The binder covered a helical surface of phenylalanyl-tRNA synthetase subunit beta from Bacteroidia, where exposed hydrophobic side chains lay among charged and polar ones. All structures and binding effects described here were computed, and none was measured.

Target sequence, possibly one domain of the protein: MMDQEPNEVLNNLKGQITELISLYQKSKQEKESLIHEKLELMEKVEILKRERGELDHQYNTLKLAKTFAANSGDSQEAKVKINRIVREIDKCIALLNR

Starting minibinder, 82 residues: DDDDDDDDDDDDDDEFLSASDDEALLASFDRKLRRLRRISKRKAESGEANEKIEAILETLIEYLKDLKEILEELIAMEAANQ

In silico complex, binder last:
């Protein structure tokens, strides 16, 4: 039973409300900070995924060029084979552009 | 009179393959890539994007990019051997 002076009860209640407000504001600030960090990390992940894909592509291209050079008896013959492949691609493009 | 396309040996194009032909070949790739990207963008923006056609166009763009890069590496390797 609260038989203390009314002013002491009111002061205790004001203290509890002040503490609750402070905890709410701190929690709100922490939530905002975590949202910001999450967005930054998501952006970094997307950038790294893009960079990894580009490096994988560059590696495969270099590997294919070495294979073409190794399998062809001379560099000119490899260029002719590539040009033939390009002509087939041009035929496909012509069909798709109708 | 014996120039049938089914019987052509594409190895007979030595007459125009020279050092300047490498630049012309690379420039041809760039024109083809620019044209294909334009076609792909227009089909995607038209709202009637056939999913199969878009996939084929993207594949062809990647193929041309790969072939151009392979050609560039071959040119670099040739220069290193001379």
């Amino acid at each position: 039973m609260m038989d203390q002076e009314p002013n002491e009860v009111l002061n205790n209640l004001k203290g509890q409300i002040t503490e609750l407000i402070s905890l709410y504001q701190k929690s709100k600030q922490e939530k905002e900070s975590l949202i910001h960090e999450k967005l930054e990390l998501m952006e970094k992940v997307e950038i790294l995924k893009r960079e990894r894909g580009e490096l994988d592509h560059q590696y495969n291209t270099l590997k294919l060029a070495k294979t073409f050079a190794a399998n062809s008896g001379d560099s000119q013959e490899a260029k002719v084979k590539i040009n033939r492949i390009v002509r087939e691609i041009d035929k496909c493009i012509a069909l798709l552009n109708r | 009179d014996d120039d049938d396309d089914d019987d052509d040996d594409d190895d007979d194009d030595d007459e125009f393959l020279s050092a300047s032909d490498d630049e012309a070949l690379l420039a041809s790739f760039d024109r083809k890539l620019r044209r294909l990207r334009r076609i792909s963008k227009r089909k995607a923006e038209s709202g009637e994007a056939n999913e199969k056609i878009e996939a084929i166009l993207e594949t062809l763009i990647e193929y041309l990019k790969d072939l151009k890069e392979i050609l560039e590496e071959l040119i670099a390797m040739e220069a290193a051997n001379q």

The starting binder used its second and third helices. Phe29, Leu36, Leu57, Leu60, Leu64 and Leu67 lay along a hydrophobic strip formed by target Ile82, Ile85, Val86, Ile89, Ile93 and Leu96, with salt bridges to target Lys79 and Asp90 alongside. Each mutant was made from the best design so far and compared with it, and all substitutions were in the binder.

Lys32Arg changed a second-helix lysine that rested against target Val86 and formed a salt bridge with Asp90. Predicted binding improved after the substitution. Arginine kept both interactions, and nearby binder Arg35 gained contact with target Ile93. The broader guanidinium group may have paired with the aspartate more comfortably, although the similar contacts left the reason uncertain. Arg32 was carried forward.

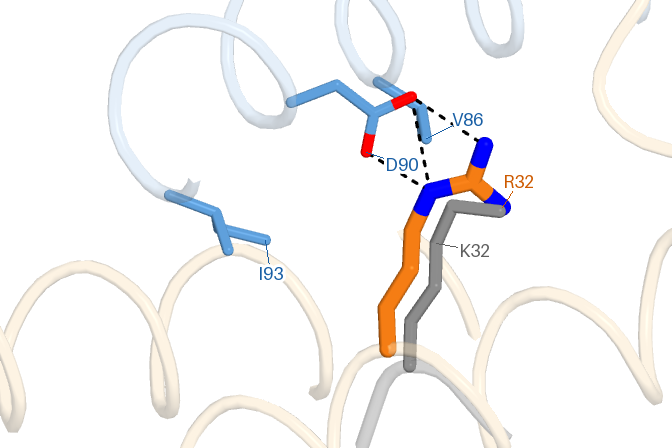
Lys32Arg beside target Val86, Asp90 and Ile93, with the old side chain gray, the new one orange and target residues blue. Here and below, any dashes link polar atoms that lie close in one sampled model; some don't hold up in repeat predictions, and the text doesn't count them.

The next mutant combined Leu25Tyr and Leu57Ile. Leu25, on the second helix, only grazed target Lys79 and Asn83, while Leu57, on the third, lay against target Leu96. The mutant's predicted affinity rose above that of the best design so far. Tyr25 made a hydrogen bond to target Asn83, which a leucine side chain cannot do, and Ile57 stayed on Leu96. The new bond was a plausible contributor, but neither substitution was tested alone. Both were kept.

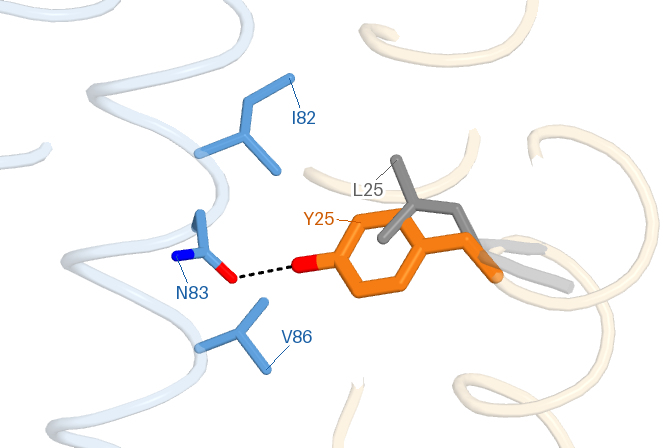
Leu25Tyr near target Ile82, Asn83 and Val86, with the old binder laid onto the new pose.

Ile56Val shortened a third-helix residue that had no steady target contact at this stage. In the prediction, it neither helped nor hurt binding. Val56 touched target Leu96, and binder Glu69 gained a hydrogen bond to target Thr61, but these additions apparently brought no net benefit. Ile56 stayed.

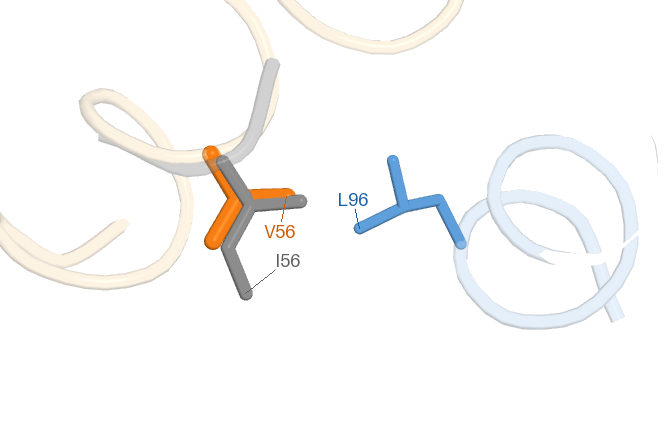
Ile56Val and target Leu96, with the old binder superimposed on the new pose.

Asp66Glu lengthened a third-helix acid that had no consistent partner on the target. Modelled binding was stronger afterward. Glu66 lay against target Tyr59 and hydrogen-bonded to it, suggesting that the extra methylene brought the carboxylate within reach. Farther along the helix, binder Lys52 and Ile53 met target Val45, and binder Thr59 met target Arg52. Glu66 was retained.

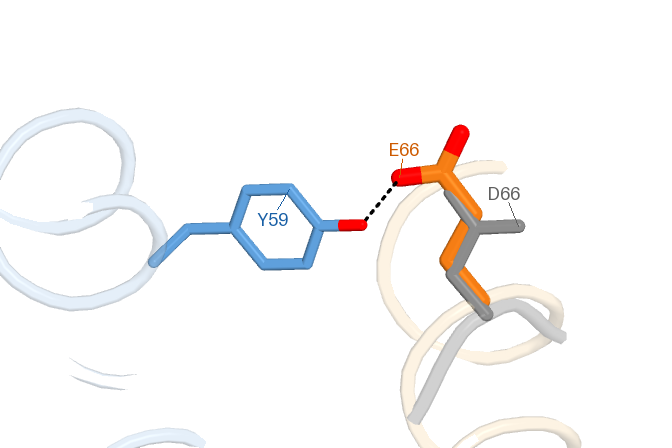
Asp66Glu beside target Tyr59.

Ile57Trp replaced the isoleucine lying against target Leu96. Computed affinity sank far below that of the best design so far. The mutant could not be placed reliably on the target, so its contacts were unknown. The indole ring was probably too bulky for a site that had accommodated leucine and isoleucine, and it was dropped.

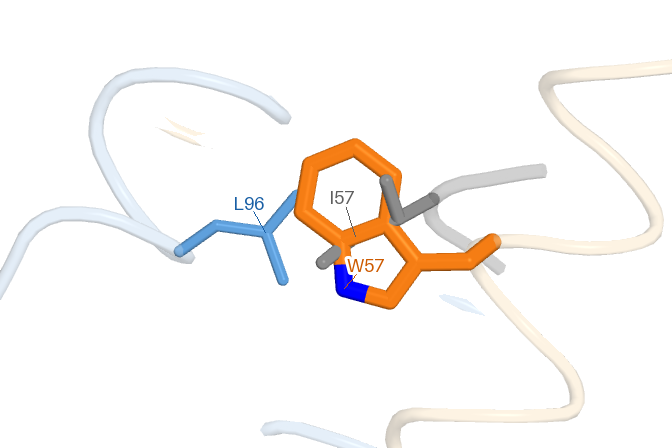
Ile57Trp near target Leu96, with the mutant laid onto the earlier design's pose.

Lys43Val, Glu78Asn and Asn81Ser came together. On the second helix, Lys43 hydrogen-bonded to the backbone of target Leu96. Near the end of the third, Glu78 made a hydrogen bond to target Ser75 and a salt bridge with Lys79, while Asn81 brushed target Gly73. The combination hurt predicted binding. Val43 and Ser81 had no steady contacts, and Asn78 scarcely reached Lys79. Losing the polar interactions probably mattered, though the cost could not be assigned to one substitution. None was kept.

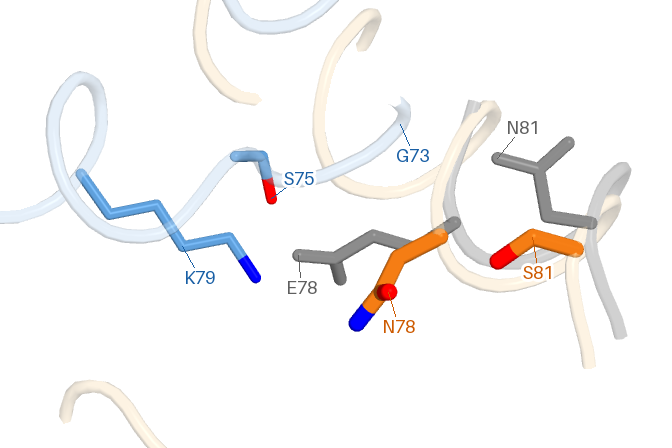
Glu78Asn and Asn81Ser with target Gly73, Ser75 and Lys79.

Ile57Asn put a polar amide in place of the hydrocarbon touching target Leu96. Predicted binding was reduced. Asn57 still reached Leu96, but the binder shifted, and its Lys52 and Ile53 left target Val45. An amide is a poor partner for leucine, and together with the tryptophan result this suggested a need for a medium-sized hydrophobic residue. Ile57 remained.

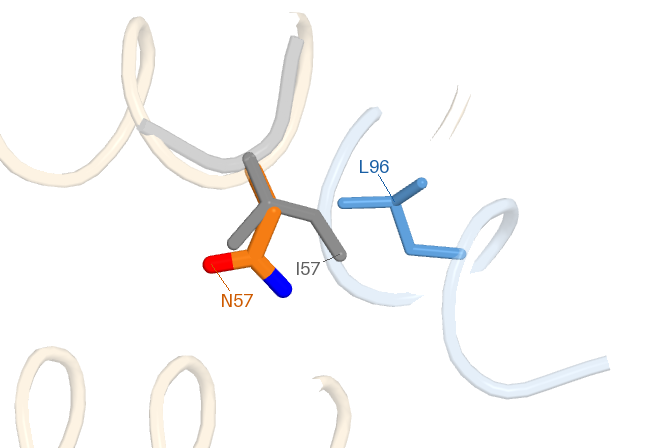
Ile57Asn and target Leu96, with the old binder laid onto the new pose.

Another mutant carried Leu36Phe, Glu66Met and Leu74Asp. Leu36 sat on target Ile93, Glu66 bonded to target Tyr59, and Leu74 touched target Ser75 and Ala78. Expected affinity fell far below that of the best design so far, and no dependable model of the complex emerged. Crowding at position 36, a lost hydrogen bond at 66 or a charge buried at 74 could each have contributed. All three were discarded.

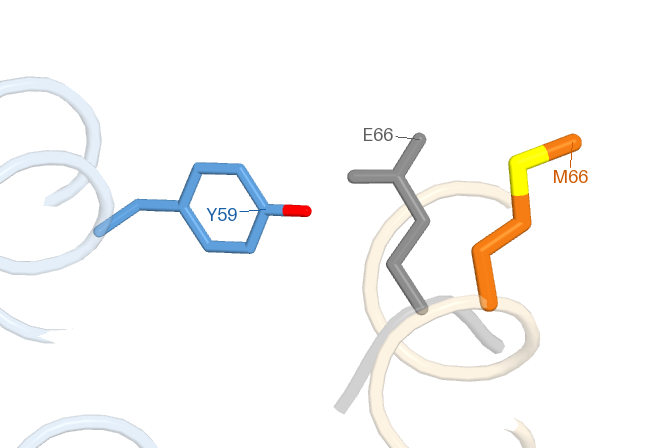
Glu66Met near target Tyr59, with the mutant superimposed on the earlier design's pose.

Leu74Tyr changed only the third-helix leucine facing target Ser75 and Ala78. It was predicted to hurt binding. Tyrosine kept those contacts and added target Lys66 and Ala69, but binder Ile70 lost target Leu62, and binder Tyr63 lost a hydrogen bond to the backbone of target Asp56. Accommodating the ring and its hydroxyl may have cost more than the added contact returned. Leu74 stayed.

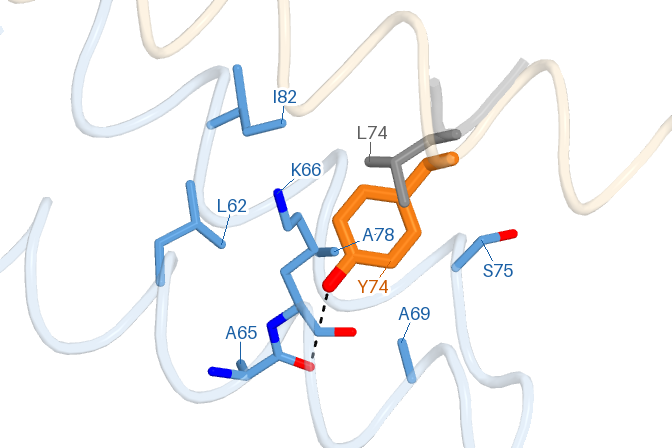
Leu74Tyr among target Leu62, Ala65, Lys66, Ala69, Ser75, Ala78 and Ile82.

Ser18Asp, Ile39Tyr and Lys52Glu were made together. Ser18 lay in a loop without steady target contact, Ile39 on the second helix touched target Leu96 and Asn97, and Lys52 on the third rested on target Val45, close to the like charge of Lys49. Computed binding improved. Glu52 kept Val45 and formed a salt bridge with Lys49, whereas Asp18 found no partner and Tyr39 kept only Leu96. Turning repulsion into attraction was the likeliest explanation, although this mutant alone could not establish it. All three were carried forward.

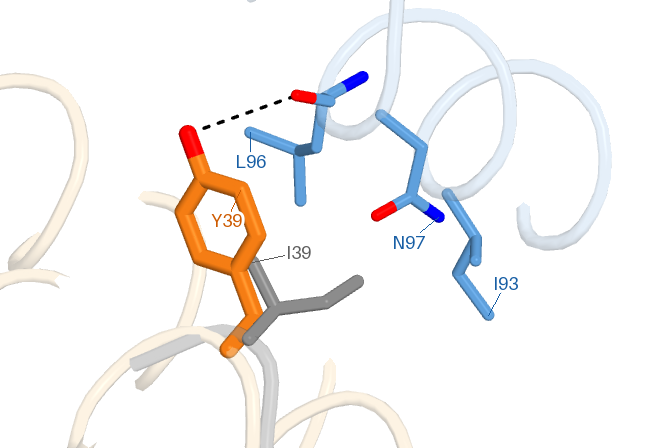
Ile39Tyr beside target Ile93, Leu96 and Asn97.

Leu36Met altered the second-helix leucine seated on target Ile93. Predicted affinity dropped far below that of the best design so far. Methionine still touched Ile93, but the binder moved, separating its Arg32 from Ile93 and its Glu52 from target Val45 and Lys49. Leucine's compact, branched shape may have held the helices in register better than a flexible chain could. Leu36 was retained.

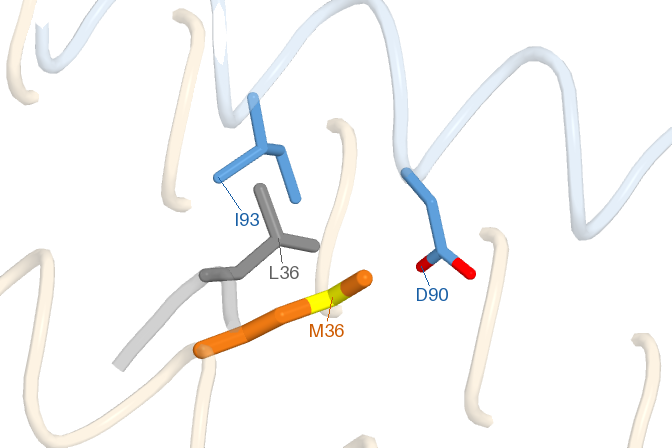
Leu36Met near target Asp90 and Ile93, with the old binder laid onto the new pose.

Tyr39Ile restored the original residue where tyrosine leaned on target Leu96. The reversal made no clear difference to modelled binding. Ile39 touched both Leu96 and Asn97, and binder Lys43 regained its hydrogen bond to the target backbone. Either side chain seemed adequate, so tyrosine was unlikely to explain the earlier gain. The design kept Tyr39.

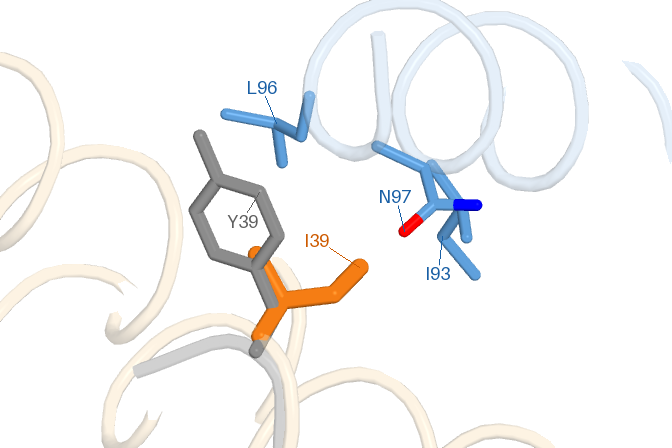
Tyr39Ile with target Ile93, Leu96 and Asn97.

Leu60Lys and Glu66Leu changed two third-helix residues, Leu60 lying against target Ile89 and Cys92, and Glu66 bonded to target Tyr59. Predicted binding was greatly reduced. Lys60 kept the same neighbors, Leu66 only skimmed target Leu64, and the binder shifted, breaking the salt bridge from its Glu52. A charge on the hydrophobic strip and the loss of the Tyr59 bond were both plausible causes. Neither substitution was adopted.

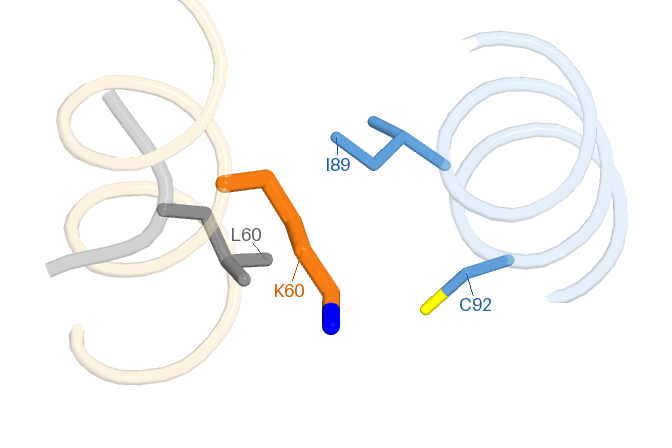
Leu60Lys against target Ile89 and Cys92, with the old binder superimposed on the new pose.

Tyr63His replaced a third-helix ring that touched target Leu55 and Tyr59 and hydrogen-bonded to Asp56. Computed affinity fell below that of the best design so far. Histidine retained only Leu55, probably because the smaller ring could not span the same surface or match the reach of tyrosine's hydroxyl. Tyr63 stayed.

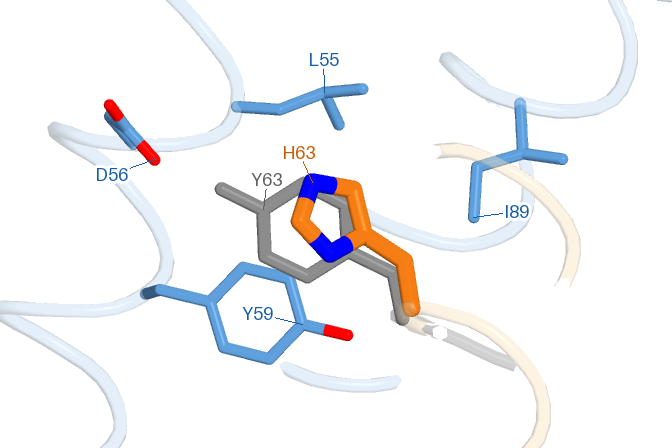
Tyr63His among target Leu55, Asp56, Tyr59 and Ile89.

Leu74Phe again replaced the leucine beside target Ser75 and Ala78. It neither helped nor hurt predicted binding. Phenylalanine also reached target Lys66, Ala69, Lys79 and Ile82, but binder Ile70 and Met77 lost target Leu62 and Ala69, respectively. These changes may have cancelled out, and the comparison pointed to the hydroxyl as tyrosine's liability here. Leu74 was kept.

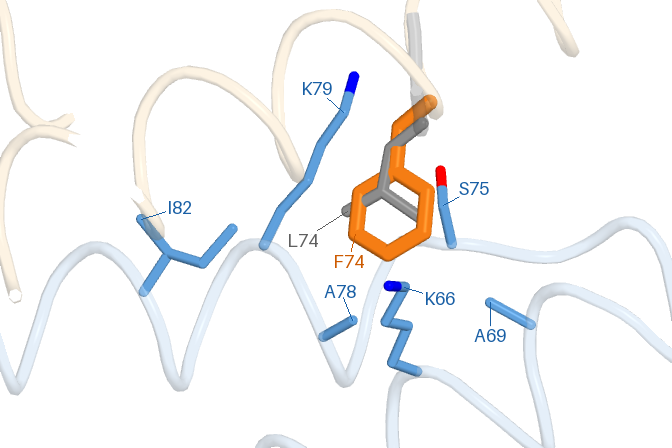
Leu74Phe among target Lys66, Ala69, Ser75, Ala78, Lys79 and Ile82.

Glu52Lys reversed the charge of the residue that touched target Val45 and paired with Lys49. Modelled binding became much weaker. Lys52 had no steady contact, and as the binder shifted, its Ile53 and Ile56 left target Val45 and Leu48. This single substitution isolated the importance of Glu52 and supported charge pairing as the reason, so the glutamate remained.

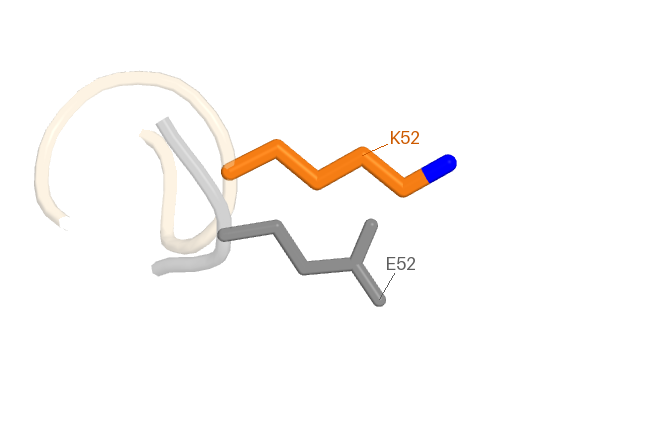
Glu52Lys with the old binder laid onto the new pose and no target residue close enough to be drawn.

The best design overall was the one produced by Ser18Asp, Ile39Tyr and Lys52Glu, which also carried Leu25Tyr, Lys32Arg, Leu57Ile and Asp66Glu. Its predicted binding was far better than that of the starting design, and its interface was modelled with confidence.

Final sequence: DDDDDDDDDDDDDDEFLDASDDEAYLASFDRRLRRLRRYSKRKAESGEANEEIEAIIETLIEYLKELKEILEELIAMEAANQ

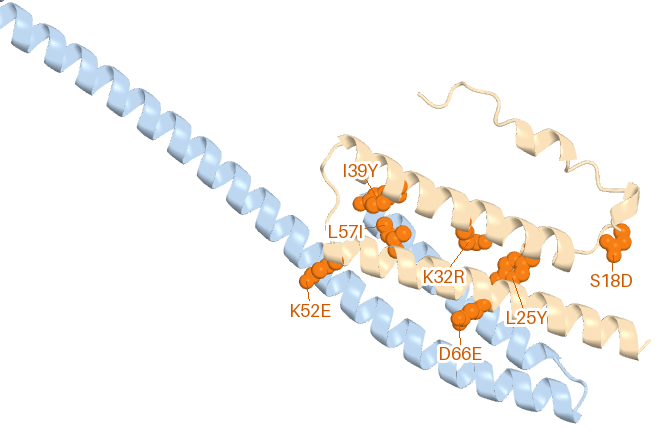
The final complex, with the target pale blue, the binder pale orange and side chains that differ from the start shown as orange spheres.

The predictions favored a closely fitted hydrophobic center, with binder Leu36 on target Ile93, a medium-sized aliphatic residue at position 57 on target Leu96, and probably Leu60 on target Ile89 and Cys92. Binder Phe29, Leu64, Leu67, Ile70 and Leu71 completed this surface but were never varied. Around it, they favored polar side chains with enough reach and complementary charge: Glu52 for target Lys49, Glu66 for target Tyr59, Tyr63 for target Leu55, Asp56 and Tyr59, and Arg32 for target Asp90. Support for binder Tyr25 and Glu78 came only from combined substitutions.

Binder position 39 accepted isoleucine or tyrosine, and position 74 leucine or phenylalanine. The predictions argued against lysine at 52, methionine at 36, tryptophan or asparagine at 57, histidine at 63 and tyrosine at 74, and less directly against lysine at 60 or aspartate at 74. Added contact at one position was no guarantee of better predicted binding, particularly when neighboring residues lost theirs.